Single replacements in a minibinder designed against a phage PEGA domain-containing protein

The target is a PEGA domain-containing protein from an uncultured Caudovirales phage.

Target sequence: MKEHLITVDVYAHWVDHCPRYRVYVDNDLLTERDFIWQPREVYICENILVTLAPGTHTVTIEQVSAHGKIEAKNITVDGVASATEFTITE

Starting binder sequence: MDEFEKKAEEVIEKNDKKIKKILGLDEDDEVEYYIEPIEYYEDEDRVAQEFEVEVEHEDESGDVIIHVQKYLDPSPRFSEPTISVVKQ

Backbone model:
């Protein structure tokens, strides 16, 4: 098992109530926060440091609030563009 | 000192080179870290404290957010931390 860096850019769109989102790797909840920053001015680059075995894994950004909209973009694994499902070979 | 603040300082110390890289600095640059608690979360399953970390190098500075989270179920343990950057 080795340490890997997963990055994901989190965007939000909201008016009155900031949305809340979770970050999972596989089934582990790593963070849950309110997107408190003003929409359209900023996005959050999440840097996720995890130890993973070889095999297939997932990174998930889940919106848990009814308000607003969370959008995840630009996923990378160890600097290489990736989908939410990815494979570790070493 | 609060256990969450101690954990945040450990995360900074362990990940000094990575934080510099995230902020576009050289890994060998000498920087100063200033930490301030910001958001706090307390839910059924976890307690979390976020910290704003100002990283100063010469005349420039950058910020990262460190999310320190402790799971309560089945027993108390710190999760792997996340390091976030607010981008424009």
């Amino acid at each position: 098992m080795k340490e890997h860096l997963i990055t994901v850019d989190v965007y939000a769109h909201w008016v009155d109530h900031c949305p809340r989102y979770r970050v999972y790797v596989d089934n582990d909840l790593l963070t849950e926060r309110d997107f408190i920053w003003q929409p359209r001015e900023v996005y959050i680059c999440e840097n996720i440091l995890v130890t993973l075995a070889p095999g297939t894994h997932t990174v998930t950004i889940e919106q848990v609030s009814a308000h607003g909209k969370i959008e995840a973009k630009n996923i990378t694994v160890d600097g290489v563009a990736s989908a939410t499902e990815f494979t570790i070979t070493e | 000192m609060d256990e969450f603040e101690k954990k945040a300082e450990e995360v900074i110390e362990k990940n000094d080179k990575k934080i510099k890289k995230i902020l576009g600095l050289d890994e060998d640059d000498e920087v100063e870290y200033y930490i301030e608690p910001i958001e706090y979360y307390e839910d059924e399953d976890r307690v979390a404290q976020e910290f704003e970390v100002e990283v100063e190098h010469e005349d420039e500075s950058g910020d990262v957010i460190i999310h320190v989270q402790k799971y309560l179920d089945p027993s108390p343990r710190f999760s792997e931390p996340t390091i976030s950057v607010v981008k424009q």

All structures and effects on binding described here are computed predictions, plausible perhaps, but not measurements.

Benchmarked against the starting design, which is the first parent, the S84D candidate ranks far lower for predicted binding. Ser84, on the binder's fourth strand, hydrogen-bonds to target Arg33 and Glu46. Aspartate forms a salt bridge with Arg33 but brings a negative charge close to Glu46, and the binder shifts, losing the salt bridge between its Lys18 and target Glu3. A neutral hydroxyl probably suits this site because it can serve oppositely charged neighbours while repelling neither.

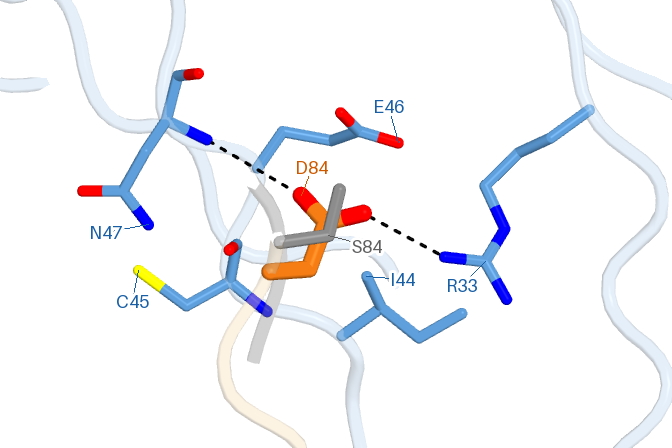
S84D near target Arg33 and Glu46, with the old side chain in gray, the new one in orange and target residues in blue. Only one of the repeated predictions is pictured each time, with dashes for its possible hydrogen bonds; the text follows the consensus of the predictions, so the two can differ.

In a word, the prediction for T82S is worse. Thr82, also on the binder's fourth strand, only grazes the target around Leu30, Thr31 and Ile48, and serine makes marginal contact with Thr31 and Arg33. Such faint contacts explain little, although the lost methyl group may matter beside a partly nonpolar surface.

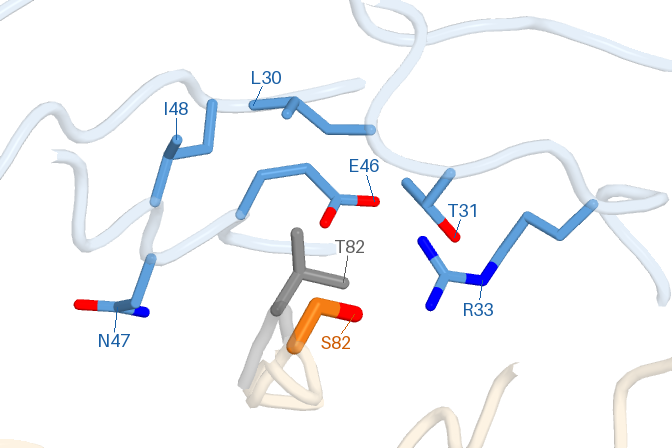
T82S with target Leu30, Thr31, Arg33 and Ile48.

The K18L candidate is expected to gain affinity for the target. Lys18, on the binder's first helix, pairs with target Glu3 and rests against Leu49. Leucine gives up the salt bridge and lies against both Leu5 and Leu49 of the target, suggesting that covering this hydrophobic patch is worth more than the charge pair. Elsewhere, the hydrogen bond to target Thr31 passes from binder His67 to Thr82. This candidate becomes the parent.

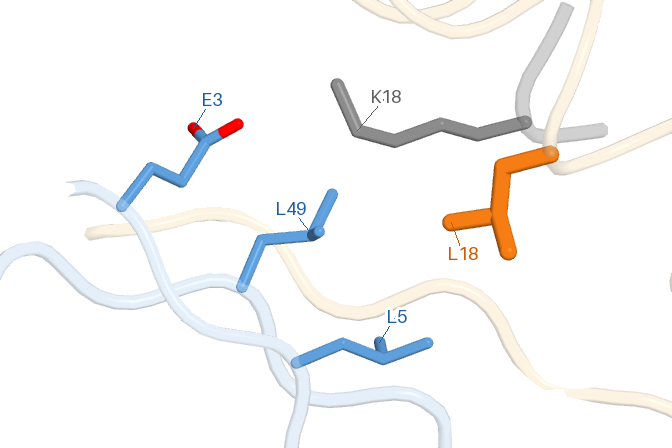
K18L with target Glu3, Leu5 and Leu49.

Compared with the new parent, R46W ranks far lower for predicted binding. Arg46, on the binder's second strand, sits near the like-charged target Arg20 but contacts Glu32 and hydrogen-bonds to its backbone. Tryptophan instead meets target Cys18, Asp34 and Ile36 in a shifted pose, and binder Lys14 loses its salt bridge with target Glu3. The bulky ring seems to find room only at the expense of other contacts.

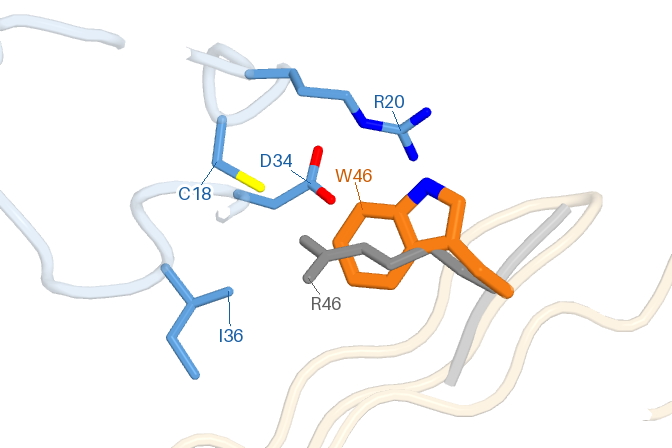
R46W with target Cys18, Arg20, Asp34 and Ile36, the old binder superimposed on the new pose.

The predicted effect of Q88T is best summed up as neutral. At the binder's C-terminus, glutamine and threonine alike merely brush target Glu41, Val42 and Tyr43, so there is apparently little to gain or lose. The parent keeps Gln88.

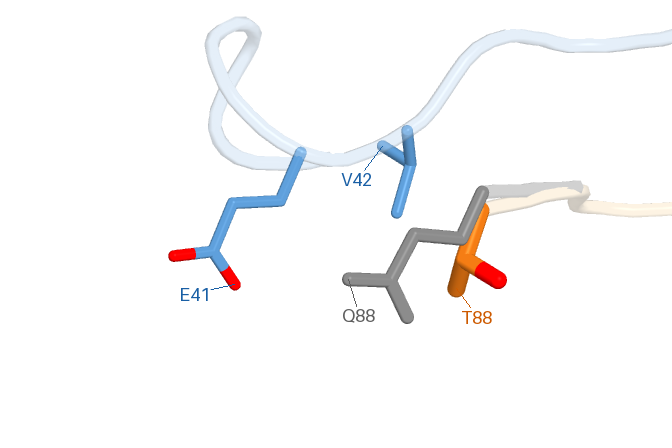
Q88T with target Glu41 and Val42.

The V85T candidate is expected to keep roughly the affinity of the parent. Val85, on the binder's fourth strand, forms a backbone hydrogen bond with target Cys45, and so does threonine. Both are beta-branched residues suited to a strand, which may explain the tolerance despite some exchange of contacts elsewhere. The replacement is not carried forward.

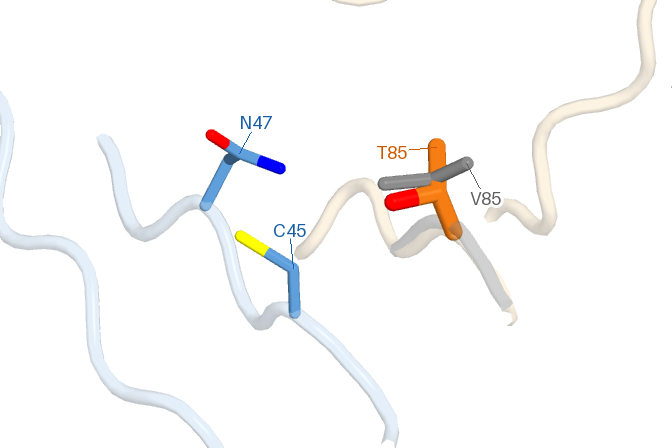
V85T with target Cys45 and Asn47.

Set against the parent, H67N ranks higher for predicted binding. His67, on the binder's third strand, simply rests against target Thr31 in the parent. Asparagine keeps that contact and adds hydrogen bonds to Thr31 and the backbone of target Leu30. Its compact amide appears better placed to reach these groups, even though binder Arg46 loses some contact with target Glu32. H67N joins K18L in the parent.

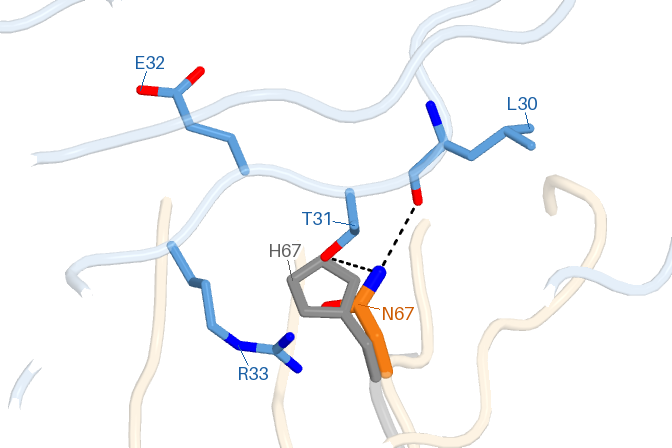
H67N with target Leu30, Thr31 and Glu32.

For T82V, the one-word prediction is better. Binder Thr82 now lies against target Thr31, whereas valine also reaches Leu30 and Ile48, and the adjacent binder Pro81 gains a backbone hydrogen bond with target Leu49. Exchanging a hydroxyl for a methyl group preserves the branched shape and presumably matches these nonpolar neighbours more closely, consistent with the earlier serine result. Val82 is carried forward.

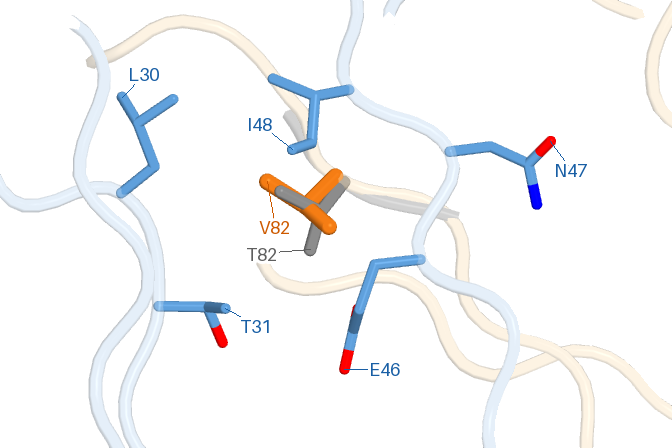
T82V with target Leu30, Thr31 and Ile48.

The L18R candidate is predicted to lose affinity for the target. Arginine on the binder's helix touches target Leu5 and Leu49 as leucine does, so the contacts alone do not explain the loss. Since lysine also fares worse than leucine here, the patch probably prefers an uncharged, hydrophobic partner.

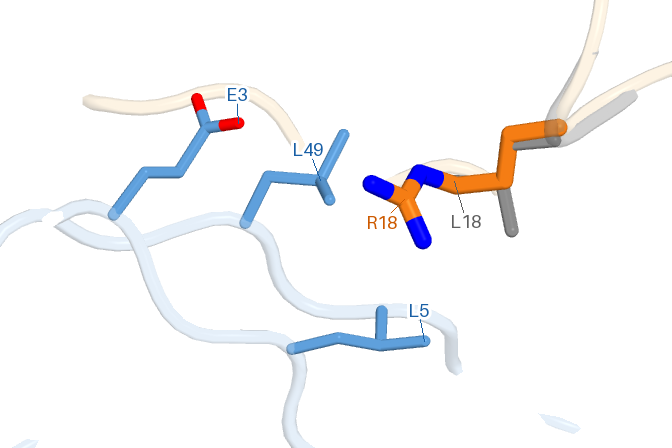
L18R with target Glu3, Leu5 and Leu49.

Relative to the parent, Y71P ranks far lower for modelled binding. Tyr71, on the binder's third strand, hydrogen-bonds to the backbone of target Leu29, while proline makes no consistent contact. The bond to the backbone of target Leu30 also passes from binder Asn67 to Gln69. Proline has a constrained backbone and no amide hydrogen, so it may distort the strand as well as remove a contact.

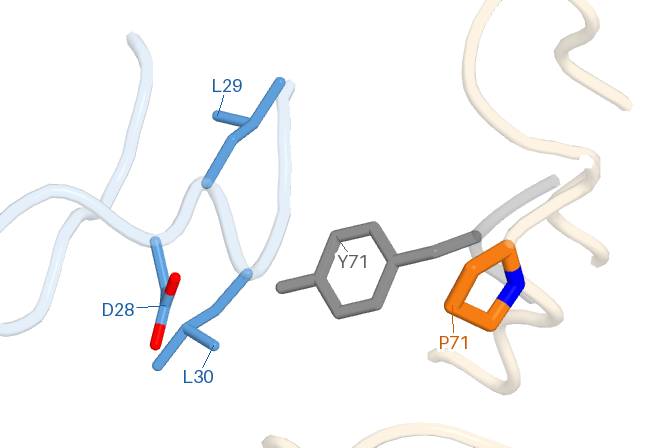
Y71P with target Asp28, Leu29 and Leu30.

In a word, the computed effect of V86I is neutral. Either residue, projecting from the binder's fourth strand, nestles against target Trp37, Val42 and Ile44. This hydrophobic cluster seems to accept the extra carbon without rewarding it, and the parent retains Val86.

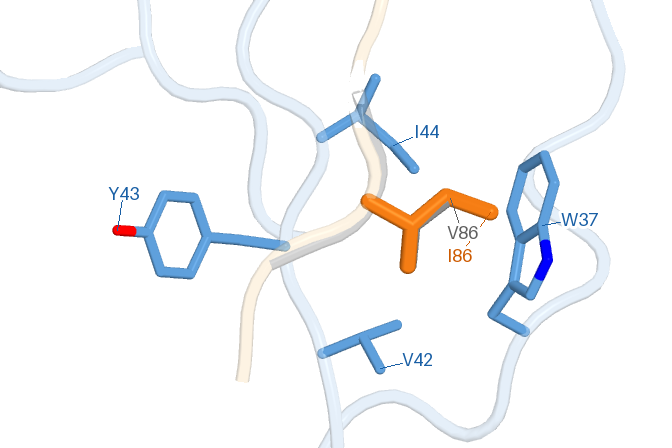
V86I with target Trp37, Val42 and Ile44.

The S84R candidate is expected to suffer a large loss of affinity. Binder Ser84 hydrogen-bonds to target Arg33 and Glu46, but with arginine the binder cannot be placed reliably, so its new contacts are unknown. Crowding and repulsion from Arg33 are plausible causes. Together with S84D, the result suggests that neither charge suits this position.

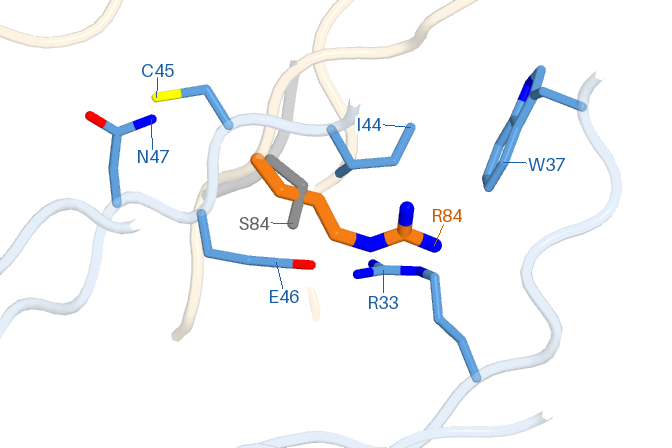
S84R superimposed on the parent's pose, with target Arg33, Trp37, Ile44 and Glu46.

Benchmarked against the parent, I65H ranks lower for predicted binding. Ile65, on the binder's third strand, leans on target Trp37. The more polar histidine loses that contact and only skims target Arg33, probably leaving the indole ring less well covered.

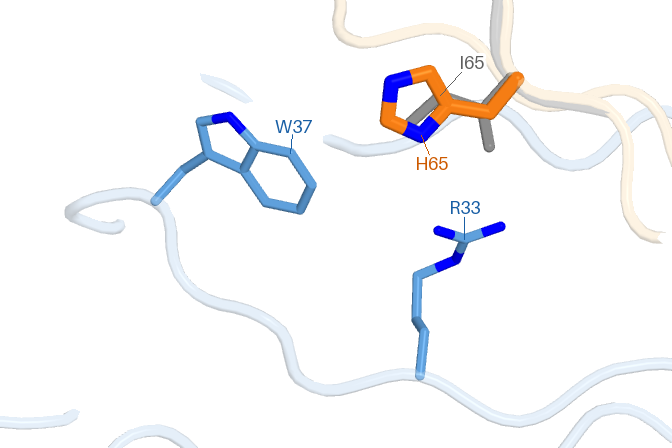
I65H with target Arg33 and Trp37.

Put briefly, the prediction for V82S is far worse. Binder Val82 fits against target Leu30, Thr31 and Ile48. Serine trades these contacts for a hydrogen bond to target Arg33, and binder Asn67 no longer sits against target Thr31. The order at this position, valine above threonine above serine, points to nonpolar packing as the useful property.

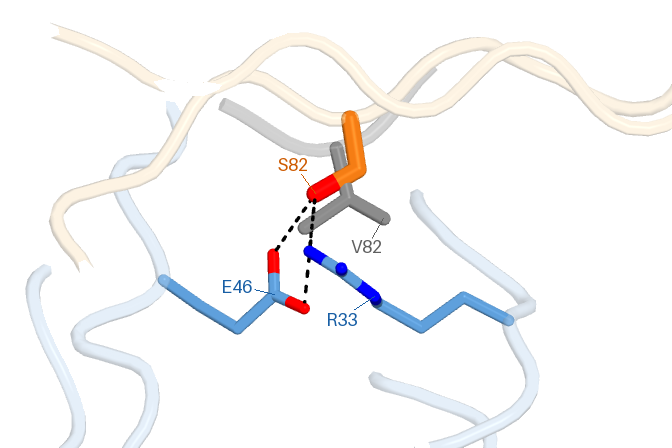
V82S with target Arg33 and Glu46, the old binder superimposed on the new pose.

The Q69E candidate is predicted to lose a great deal of affinity. Gln69, on the binder's third strand, hydrogen-bonds to the backbone of target Leu29, whereas glutamate scarcely reaches that stretch. The two side chains are nearly the same size, but glutamate cannot donate a hydrogen bond to a backbone carbonyl, which is the likely reason for the drop.

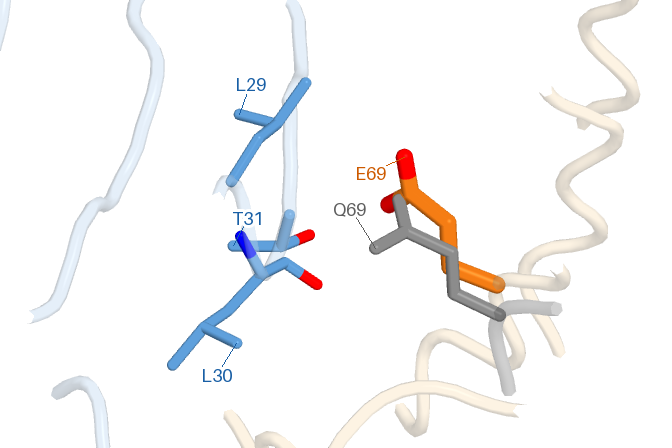
Q69E with target Leu29, Leu30 and Thr31.

Compared with the parent, R46E ranks lower for computed binding. In this parent, binder Arg46 lies against target Leu29 and forms a salt bridge with Glu32. Glutamate loses both interactions and puts its own negative charge near Glu32, presumably turning attraction into repulsion.

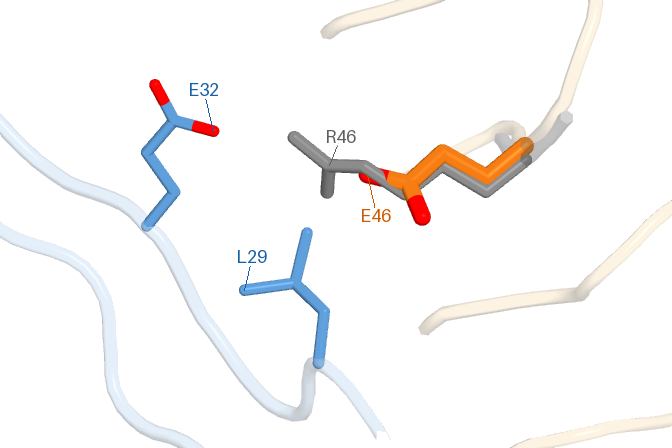
R46E with target Leu29 and Glu32.

The short verdict on I83N is that predicted binding is far worse. Ile83, on the binder's fourth strand, hydrogen-bonds through its backbone to target Asn47, and the asparagine candidate has no dependable placement on the target. Backbone contacts do not explain this side-chain effect, but asparagine favors strands less than isoleucine and may unsettle the segment that pairs with the target.

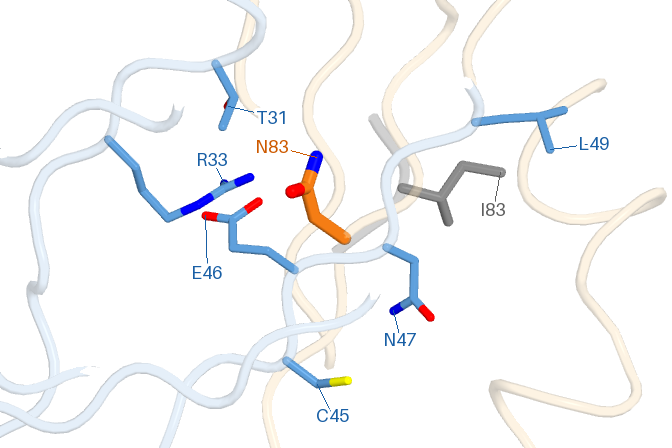
I83N with target Cys45, Glu46, Asn47 and Leu49.

With I22Y, affinity for the target is expected to fall sharply. Ile22, on the binder's first helix, contacts target Asn47, and tyrosine keeps that contact while also reaching Cys45. The contacts do not account for the loss, although the larger ring may fit poorly between the helix and the target strand.

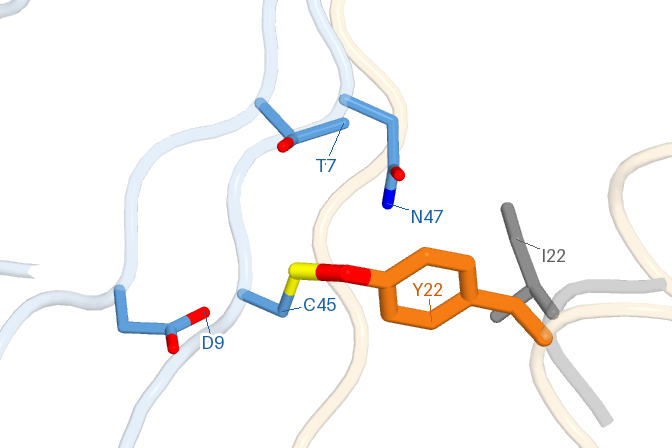
I22Y with target Thr7, Asp9, Cys45 and Asn47.

Set against the parent, E80R ranks lower for predicted binding. Glu80, in a binder loop, rests on target Val50 and hydrogen-bonds to the backbone of Thr51. Arginine keeps only the Val50 contact, probably because it cannot stand in for a carboxylate as a hydrogen-bond acceptor.

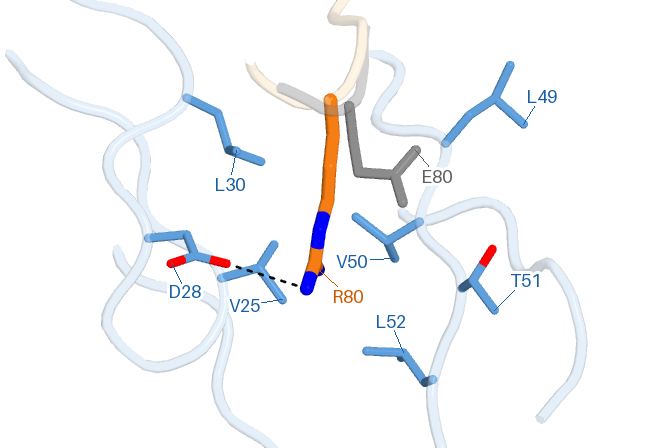
E80R with target Asp28, Val50 and Thr51.

The best design overall carries K18L, H67N and T82V. It ranks far above the starting design for predicted binding, and its interface is modelled with confidence.

Final binder sequence: MDEFEKKAEEVIEKNDKLIKKILGLDEDDEVEYYIEPIEYYEDEDRVAQEFEVEVEHEDESGDVIINVQKYLDPSPRFSEPVISVVKQ

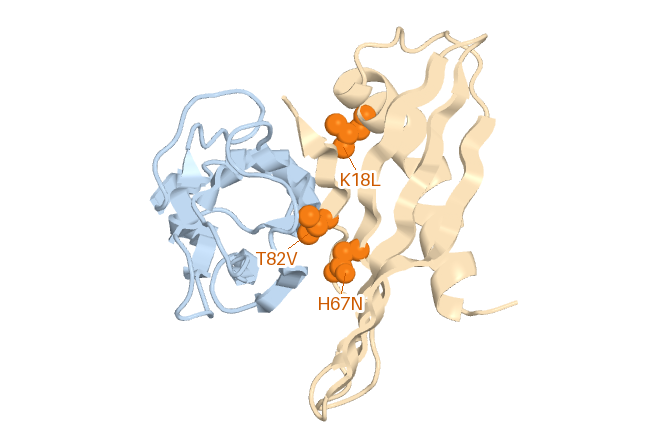
The final complex, with the target in pale blue, the binder in pale orange and the side chains changed by K18L, H67N and T82V as orange spheres.

The predictions favor a binder that pairs a strand with the target, through backbone hydrogen bonds from binder Pro81, Ile83, Val85 and Lys87 to target Leu49, Asn47, Cys45 and Tyr43, respectively. Around this pairing they favor medium-sized aliphatic side chains on the binder: Leu18 against target Leu5 and Leu49, Ile22 against target Asn47, Val82 against target Leu30, Thr31 and Ile48, and Ile65 and Val86 against target Trp37. Threonine at binder position 85 or 88 and isoleucine at 86 are tolerated without benefit.

At the polar sites, the predictions favor closely matched donors, acceptors and charges. Binder position 84 does best with a small neutral hydroxyl shared by target Arg33 and Glu46. Binder Asn67, Gln69 and Tyr71 offer neutral hydrogen-bonding groups to the target backbone at Leu29 and Leu30, and binder Glu80 offers an acceptor at target Thr51. Binder Lys14, Arg46 and Glu50 complement target Glu3, Glu32 and Arg33, although of these only position 46 is probed by replacement. In the binder, the predictions argue against charge at 18 or 84, acids at 46 or 69, arginine at 80, large aromatic rings at 22 or 46, polar side chains at 65, 82 or 83, and proline at 71.